Biochemist: The target is the Type ISP restriction-modification enzyme LLaBIII C-terminal specificity domain-containing protein from Pseudomonadota.

Target sequence: MPRIPRVKAADDFWAFSKAGRVLAALHVNYEQVEPYPVTFIRGDTSLVPPPDPERFYRVEQMKFAGKRPKLDRSTVIYNASITISGIPLEAYDYVVNGKPALEWVMERQCVKTDKASGIVNDANRYAIETVGDPVYPLRLFQRIITVSLETMKIVKALPALGDLS

Starting minibinder: SESLAEQIVRKHTRDGLPFFAEYLAPVIGALERAVELARRGDDEELARLLESAAYRDYVRFIVSGVFPRRR

Predicted structure:
Amino acid sequence: MPRIPRVKAADDFWAFSKAGRVLAALHVNYEQVEPYPVTFIRGDTSLVPPPDPERFYRVEQMKFAGKRPKLDRSTVIYNASITISGIPLEAYDYVVNGKPALEWVMERQCVKTDKASGIVNDANRYAIETVGDPVYPLRLFQRIITVSLETMKIVKALPALGDLS
Amino acid sequence: SESLAEQIVRKHTRDGLPFFAEYLAPVIGALERAVELARRGDDEELARLLESAAYRDYVRFIVSGVFPRRR
Repeated sequence: MPRIPRVKAADDFWAFSKAGRVLAALHVNYEQVEPYPVTFIRGDTSLVPPPDPERFYRVEQMKFAGKRPKLDRSTVIYNASITISGIPLEAYDYVVNGKPALEWVMERQCVKTDKASGIVNDANRYAIETVGDPVYPLRLFQRIITVSLETMKIVKALPALGDLS
Repeated sequence: SESLAEQIVRKHTRDGLPFFAEYLAPVIGALERAVELARRGDDEELARLLESAAYRDYVRFIVSGVFPRRR
């Protein structure tokens, strides 16, 4: 149960309010966050542009490497051409409604056909039609790695309120 | 101009991150409202807000970096 700061604890209310605004700004400005420098163990992302960049960078359904129960969460098969590794496991500590933020990104940055309507929901459409850069979903994933790490860093650096009830 | 909570909803909905909009915006909105009420000295309304589920979720987020289940 959260506690209203008492007279001696008024500074804690304002310290937490300041940290909360820093975290909110981080999430507002996620597009300006440096993409986390993953290792590309499959796919030559050094080519600018690669041949057929819309196909090369197309996100369809990201998956962890390995097999259950031994999935390798540090390694993501981004598409048929690209596999990334070197994702710090602590990035999965940032959880939104019971699922790591990164796993939400994996679930939502995809191409799905709604069976009832036949409508194709395609995450690449925004990247190509509005941003003009087919790499955008890959960079978004890399940026959310950084956001996840920075969020946990800010939380852990807060003054201890270990007796909060 | 536009609050932080409003910016989160707009940008995250635009970019296909509705899980952030759904869970982050209400808790940041509760933070922004709490700060506004404290600055105004509106102690009765602040006390009601601080007992709200949204503010409780904000405190959980700030102390742990985890958004609890709401559904």

Structural biologist: Every structure and binding effect here is computed, not measured.

Biochemist: How would binding shift with Phe19Glu, Leu31Phe, Glu32Leu and Leu50Phe? Binder Phe19 touches target Val96, Ala101, Trp104 and Arg108; binder Leu31 meets target Ser17, Gly20 and Arg21. The others lack steady contacts.

Structural biologist: It is predicted to weaken, so the start remains the incumbent, our best so far. Glu19 forms a salt bridge with target Arg108 but leaves Val96 and Ala101, and a charge may suit that greasy patch poorly. New packing by binder Phe31 and Phe50 apparently cannot compensate.

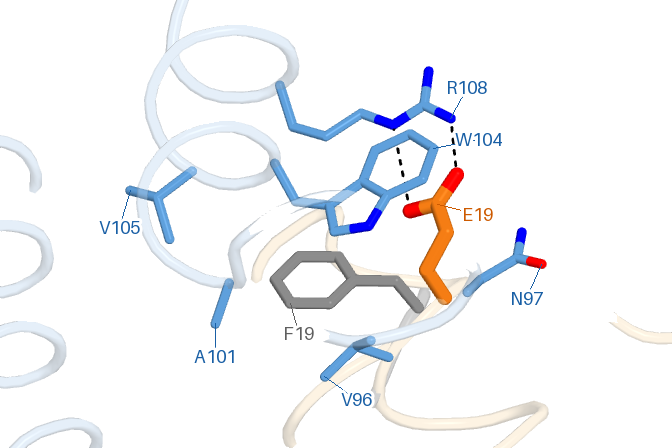
Phe19Glu near target Val96, Trp104 and Arg108, with the old side chain gray, the new orange and target residues blue. Each close-up shows one of several predicted models, with close polar atoms joined by dashes; the discussion ignores those that don't recur across predictions.

Biochemist: Is binding preserved in the Asp15Asn, Val35Trp mutant? Binder Asp15 hydrogen-bonds to target Tyr30 and Tyr136, and Val35 rests on target Trp14.

Structural biologist: No, predicted binding is reduced. Asn15 keeps those bonds and Trp35 adds target Ser17 and Arg21, so local contacts don't explain it. Farther away, binder Phe67 loses a backbone bond to target Val95, which may matter.

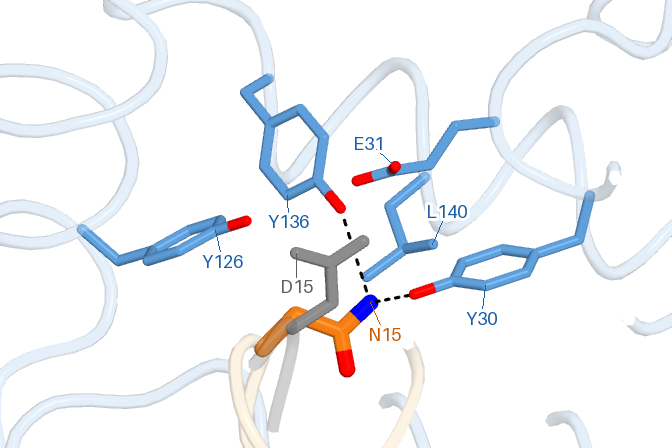
Asp15Asn beside target Tyr30, Glu31 and Tyr136.

Biochemist: Is the Ile8Tyr, His12Ile, Leu50Ile, Gly65Tyr mutant a stronger binder? Ile8 touches target Ala24 and Val28, His12 meets target His27 and Tyr30, Leu50 has no steady partner, and loop residue Gly65 skims target Tyr94 and its surroundings.

Structural biologist: No, it is predicted to be far weaker, with no reliable bound arrangement. Tyrosine may be too bulky at position 8 or 65.

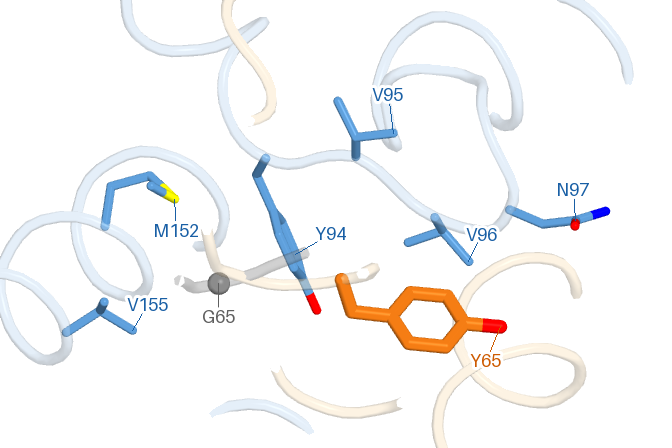
Gly65Tyr overlaid on the earlier pose, near target Tyr94, Val95 and Met152.

Biochemist: Your verdict on His12Phe with Phe19Val: help, hindrance or neither? Binder His12 hydrogen-bonds to the backbone of target His27, and Phe19 covers the patch around target Trp104.

Structural biologist: A predicted help, and this becomes the incumbent. Phe12 gives up the hydrogen bond but stays against target Tyr30, while Val19 keeps only target Trp104. A nonpolar ring may suit that tyrosine better, though neither substitution is tested alone.

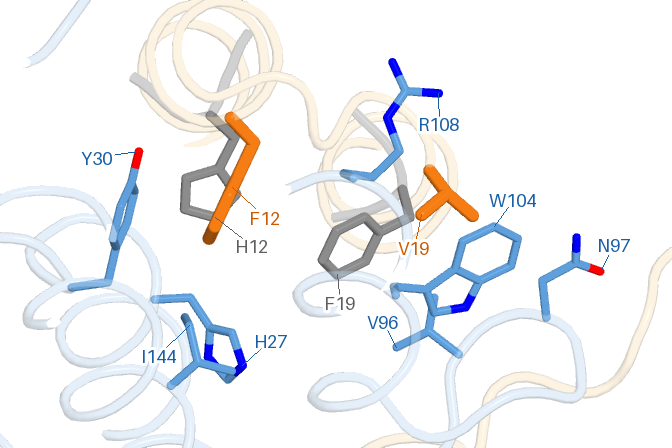
Phe19Val and His12Phe with target His27, Tyr30 and Trp104.

Biochemist: Do Ile28Leu and Ile62Ala push affinity up or down? Binder Ile28 touches target Ala24; Ile62, in helix 4, sits against target Phe16, Leu23 and Leu158.

Structural biologist: Far down, in the prediction. Leu28 keeps its partner, but Ala62 reaches only target Phe16, probably leaving that hydrophobic pocket underfilled.

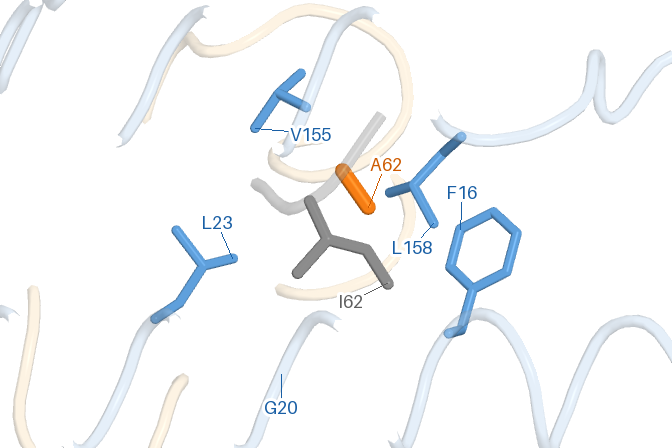
Ile62Ala among target Phe16, Leu23 and Leu158.

Biochemist: What's the outcome of Phe12Arg, Pro18Glu, Ala38Val and Ile62Leu? Binder Phe12 touches target Tyr30, Pro18 grazes target Arg108, Ala38 meets target Phe13 and Trp14, and Ile62 fills that pocket.

Structural biologist: A large predicted reduction, with no dependable pose. Putting a charge in place of the ring at 12 is one plausible cause.

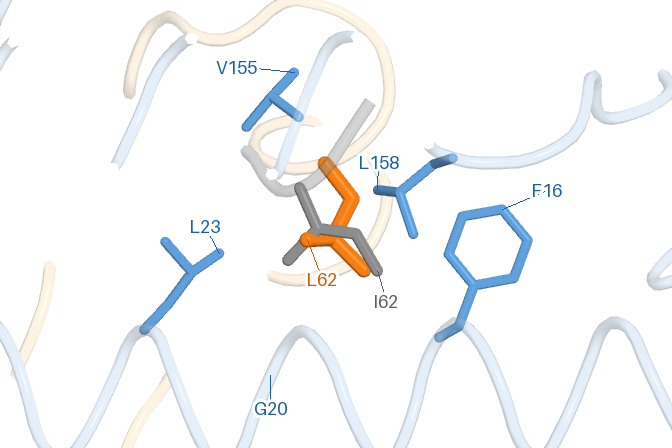
Ile62Leu near target Phe16, Leu23 and Leu158.

Biochemist: How would binding shift with Gly16Trp and Tyr23His? The backbone of binder Gly16 hydrogen-bonds to target Arg108; Tyr23 lies against target Val96 and bonds to Asn97.

Structural biologist: It is expected to weaken greatly, and the binder cannot be placed with confidence. Its loop may need glycine's small size, or histidine may not replace tyrosine's reach.

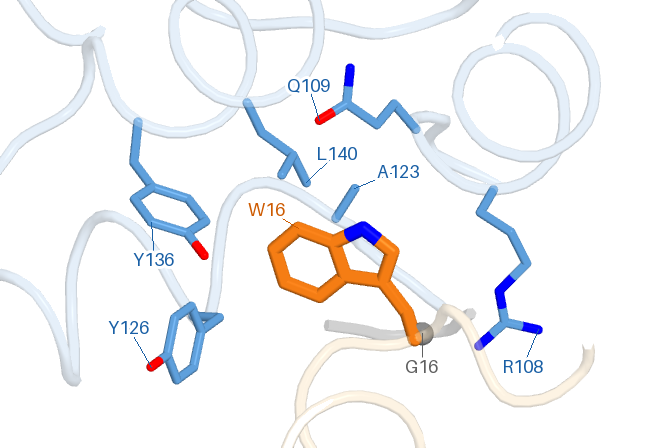
Gly16Trp near target Arg108, Gln109 and Tyr136.

Biochemist: Is binding preserved with Lys11Gln and Leu46Ala? Binder Lys11 bonds to the backbone of target Val28 and leans on Tyr30; Leu46 makes no steady target contact.

Structural biologist: No, predicted binding falls sharply, leaving no trustworthy contacts to read. Glutamine might pack less well, or alanine might loosen the binder's own fold.

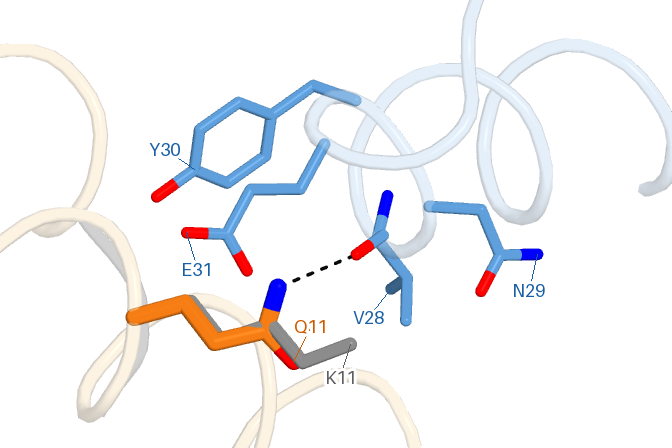
Lys11Gln beside target Val28, Tyr30 and Glu31.

Biochemist: Is the Leu4Phe, Val66Thr mutant stronger? Binder Leu4 touches target Val28, and Val66 touches target Val95.

Structural biologist: Yes, it is predicted to be stronger and becomes the incumbent. Phe4 spreads across target Ala24, Ala25 and Val28, whose small side chains plausibly leave room for a ring. Thr66 has no steady contact, and binder Glu51 gains a salt bridge to target Arg6, so the credit is uncertain.

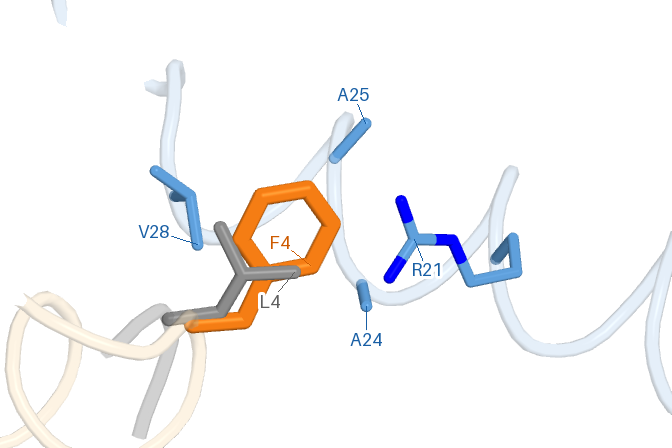
Leu4Phe against target Ala24, Ala25 and Val28.

Biochemist: Do Phe4Leu, Phe12His, Tyr23Arg and Phe67Arg help or hinder? Binder Phe4 and Phe12 cover target Val28 and Tyr30 respectively, while Tyr23 and Phe67 share target Val96.

Structural biologist: They are a major predicted hindrance, and the binder shifts position. His12 regains its bond to target His27, but Leu4 and Arg23 make only glancing contact and Arg67 holds nothing steadily. Losing so much aromatic packing probably hurts.

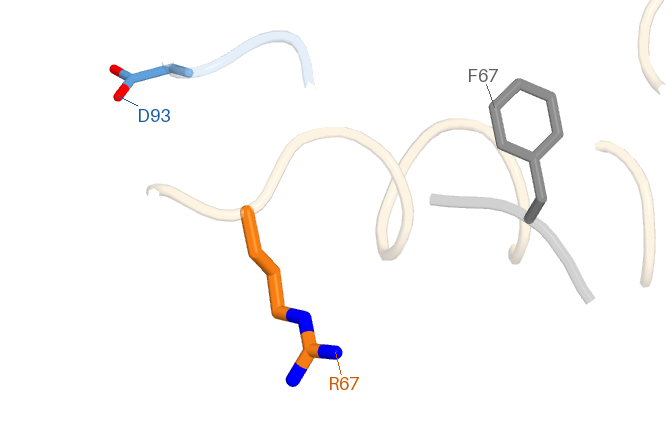
Phe67Arg near target Asp93, with the old binder overlaid on the new pose.

Biochemist: Does affinity go up or down with Arg14Val and Tyr55Val? Binder Arg14 pairs with target Glu31 and lies on Tyr126; Tyr55 brushes target Val7 and Phe13.

Structural biologist: Computed affinity goes far down, without a credible complex. Valine cannot make the salt bridge, which may contribute.

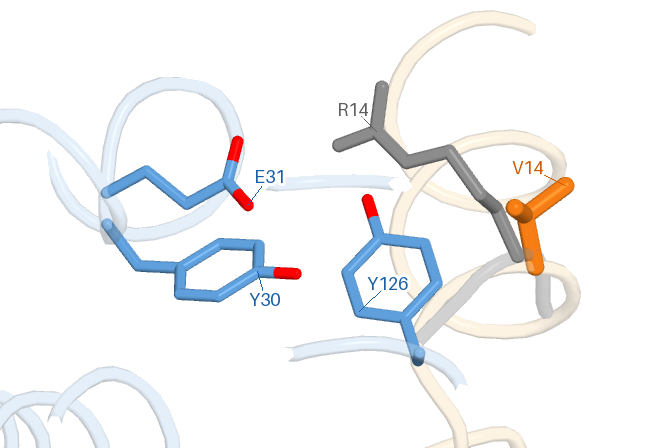
Arg14Val beside target Tyr30, Glu31 and Tyr126.

Biochemist: What comes of Phe4Met, Gln7Leu, Phe12Asp and Phe67Asn? Binder Phe4 and Gln7 share target Val28, Phe12 meets target Tyr30, and Phe67 meets target Val96.

Structural biologist: A large reduction in predicted binding, with the placement unresolved. Small polar groups at 12 and 67 probably suit those surfaces poorly.

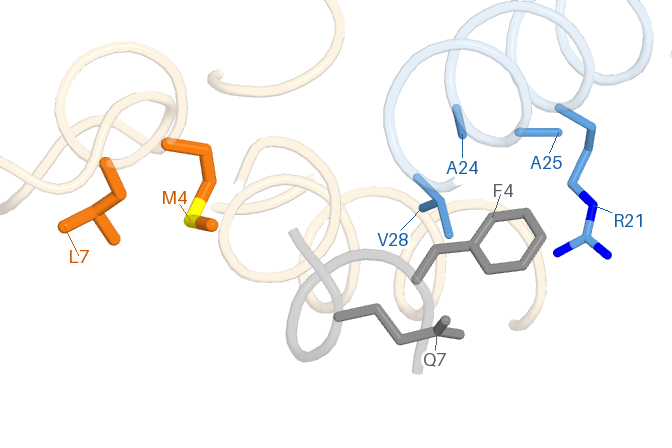
Phe4Met and Gln7Leu overlaid on the earlier pose, near target Ala24, Ala25 and Val28.

Biochemist: How would binding shift with Leu17Glu, Val19Thr, Asp57Gln and Ile62Gly? Binder Leu17 touches target Val105 and Arg108, Val19 meets target Trp104, Asp57 grazes target Ile4, and Ile62 occupies the pocket by target Phe16.

Structural biologist: It is predicted to weaken severely, and no convincing pose emerges. Stripping hydrophobic side chains from separate patches is the likely cost.

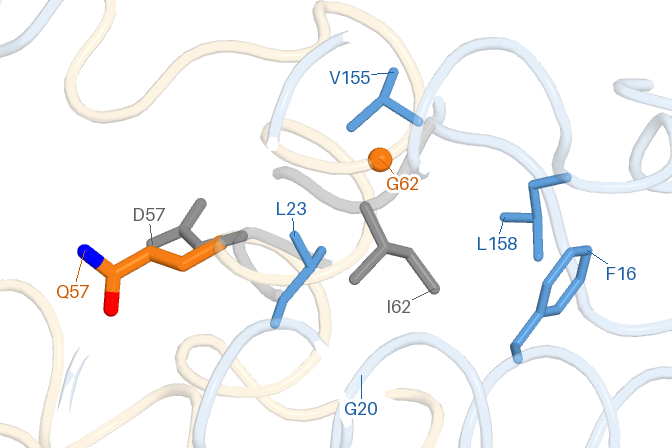
Ile62Gly and Asp57Gln overlaid on the earlier pose, with target Phe16, Leu23 and Leu158.

Biochemist: Is binding preserved with Ala34Met, Ala38Arg, Arg60Gln and Phe67Asp? Both binder alanines touch target Phe13, Arg60 skims target Met1 and Ile4, and Phe67 rests on target Val96.

Structural biologist: No, modelled binding is much reduced. Met34 and Arg38 keep their partners, but Asp67 leaves target Val96, and binder Tyr23 loses its bond to target Asn97. A looser hold on that target loop may be responsible.

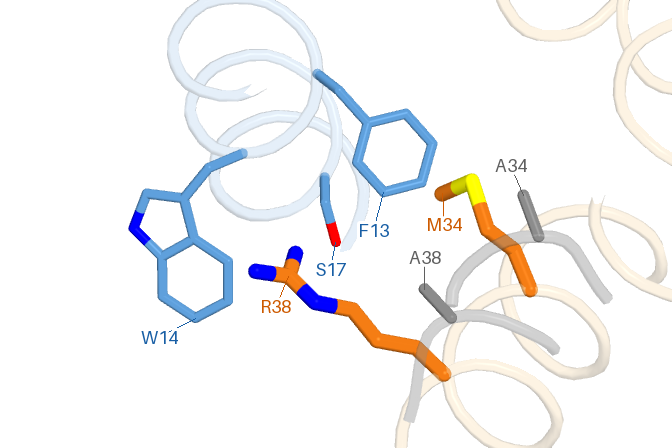
Ala38Arg and Ala34Met by target Phe13, Trp14 and Ser17.

Biochemist: Is the Phe4Tyr, Arg14Gly, Val19Phe, Glu32Gln mutant stronger? Binder Phe4 covers target Ala24, Ala25 and Val28, Arg14 pairs with target Glu31, Val19 touches target Trp104, and Glu32 has no steady partner.

Structural biologist: No, it is predicted to be far weaker, with no reliable docking. Glycine at 14 removes the charge and may destabilize helix 1, though the other substitutions could contribute.

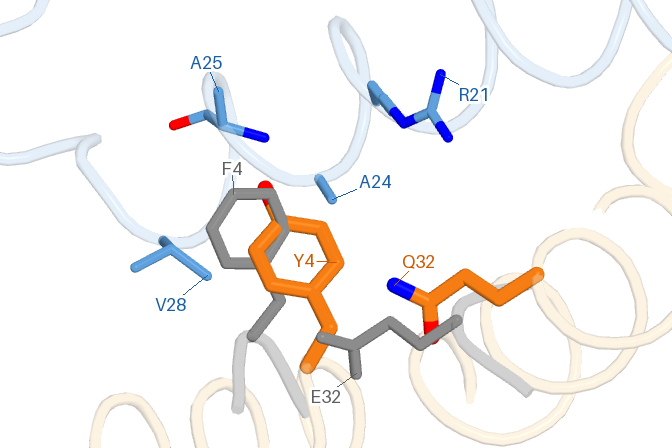
Phe4Tyr and Glu32Gln with target Arg21, Ala24 and Val28.

Biochemist: Your verdict on Phe12Asn with Ile62Val? Binder Phe12 lies on target Tyr30, and Ile62 on target Phe16, Leu23 and Leu158.

Structural biologist: A large predicted hindrance. Asn12 only brushes target His27 and Tyr30, and Val62 loses target Leu23. Either loss of packing could matter.

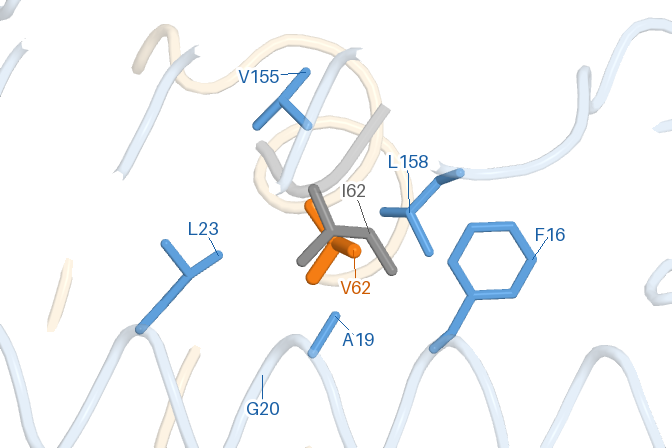
Ile62Val among target Phe16, Leu23 and Leu158.

Biochemist: Do Val19Phe, Tyr58Phe, Ile62Val and Phe67Leu push affinity up or down? Binder Val19 touches target Trp104, Tyr58 bonds to the backbone of target Phe16, Ile62 fills the adjoining pocket, and Phe67 meets target Val96.

Structural biologist: Up, in the prediction, making this the incumbent. Phe19 spans target Val96, Ala101, Trp104 and Val105, and Phe58 trades its hydrogen bond for packing against target Phe16. Leu67 contacts target Tyr94 and Val96 and pairs backbones with Val95 and Asn97. Better nonpolar fit may explain the joint gain. Val62 keeps the pocket contacts here, suggesting that asparagine at 12 is the previous mutant's greater problem.

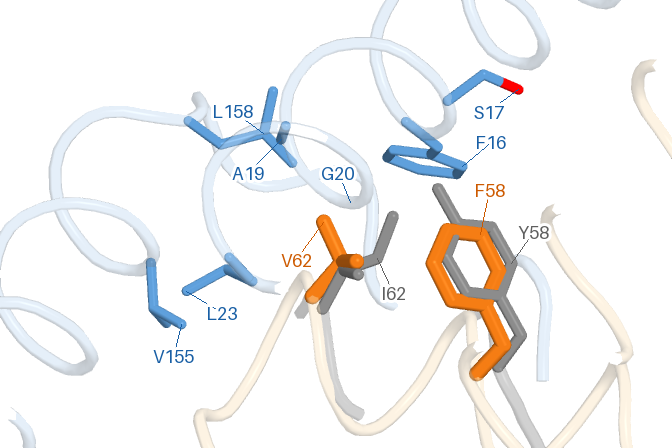
Ile62Val and Tyr58Phe by target Phe16, Gly20 and Leu23.

Biochemist: What's the outcome of Tyr55Met with Thr66Val? Binder Tyr55 now rests on target Phe13, while Thr66 grazes target Val95.

Structural biologist: A large predicted reduction. Val66 still only grazes its neighbor, but Met55 loses target Phe13, and binder Gly16 and Pro18 release target Arg108. The ring at 55 may help seat the binder.

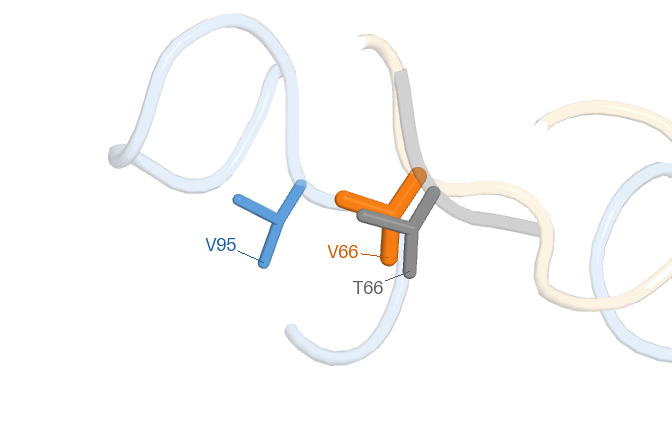
Thr66Val beside target Val95.

Biochemist: How would binding shift with Asp15Val, Gly41Glu, Leu46Tyr and Ser64Tyr? Binder Asp15 bonds to target Tyr30 and Tyr136, Ser64 skims target Met152 and Val155, and the others lack steady contacts.

Structural biologist: It is expected to weaken greatly, with no well-defined complex. Valine cannot make aspartate's side-chain hydrogen bonds, and the added tyrosines may crowd their surroundings.

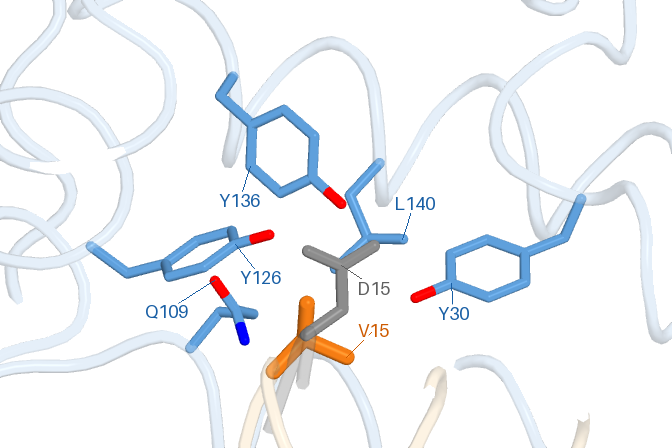
Asp15Val near target Tyr30, Tyr136 and Leu140.

Biochemist: Which design is best overall?

Structural biologist: The incumbent, predicted to bind far better than the start. It carries Leu4Phe, His12Phe, Tyr58Phe, Ile62Val, Val66Thr and Phe67Leu, with position 19 back at phenylalanine.

Final sequence: SESFAEQIVRKFTRDGLPFFAEYLAPVIGALERAVELARRGDDEELARLLESAAYRDFVRFVVSGTLPRRR

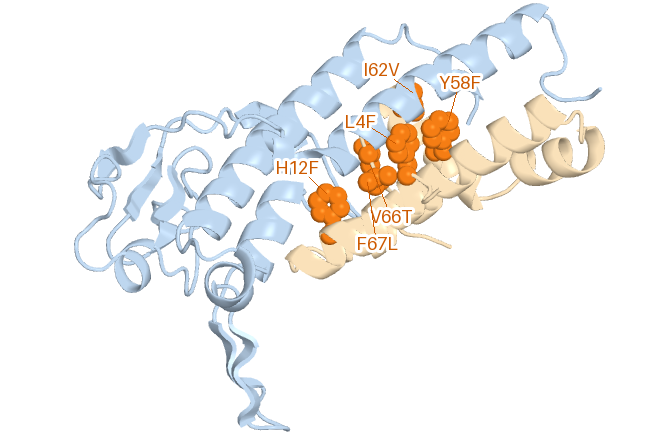
The final complex, target pale blue and binder pale orange, with side chains that differ from the start as orange spheres.

Biochemist: What does this target want from a binder?

Structural biologist: The predictions favor broad nonpolar coverage, though grouped substitutions make each preference an inference. They favor binder rings at 4, over target Ala24, Ala25 and Val28; at 12, against target Tyr30; and at 55, against target Phe13. Phenylalanine or valine at 19 suits target Trp104, while Phe58 and valine or isoleucine at 62 suit the region around target Phe16. Binder Tyr23 and a hydrophobic residue at 67 hold the target's Val96 loop.

The favored polar anchors are binder Lys11 to the backbone of target Val28, Arg14 to target Glu31, and Asp15 to target Tyr30 and Tyr136. The predictions disfavor charges at binder positions 12, 17, 19 and 67, alanine or glycine at 62, and bulky replacements for Gly16 and Gly65.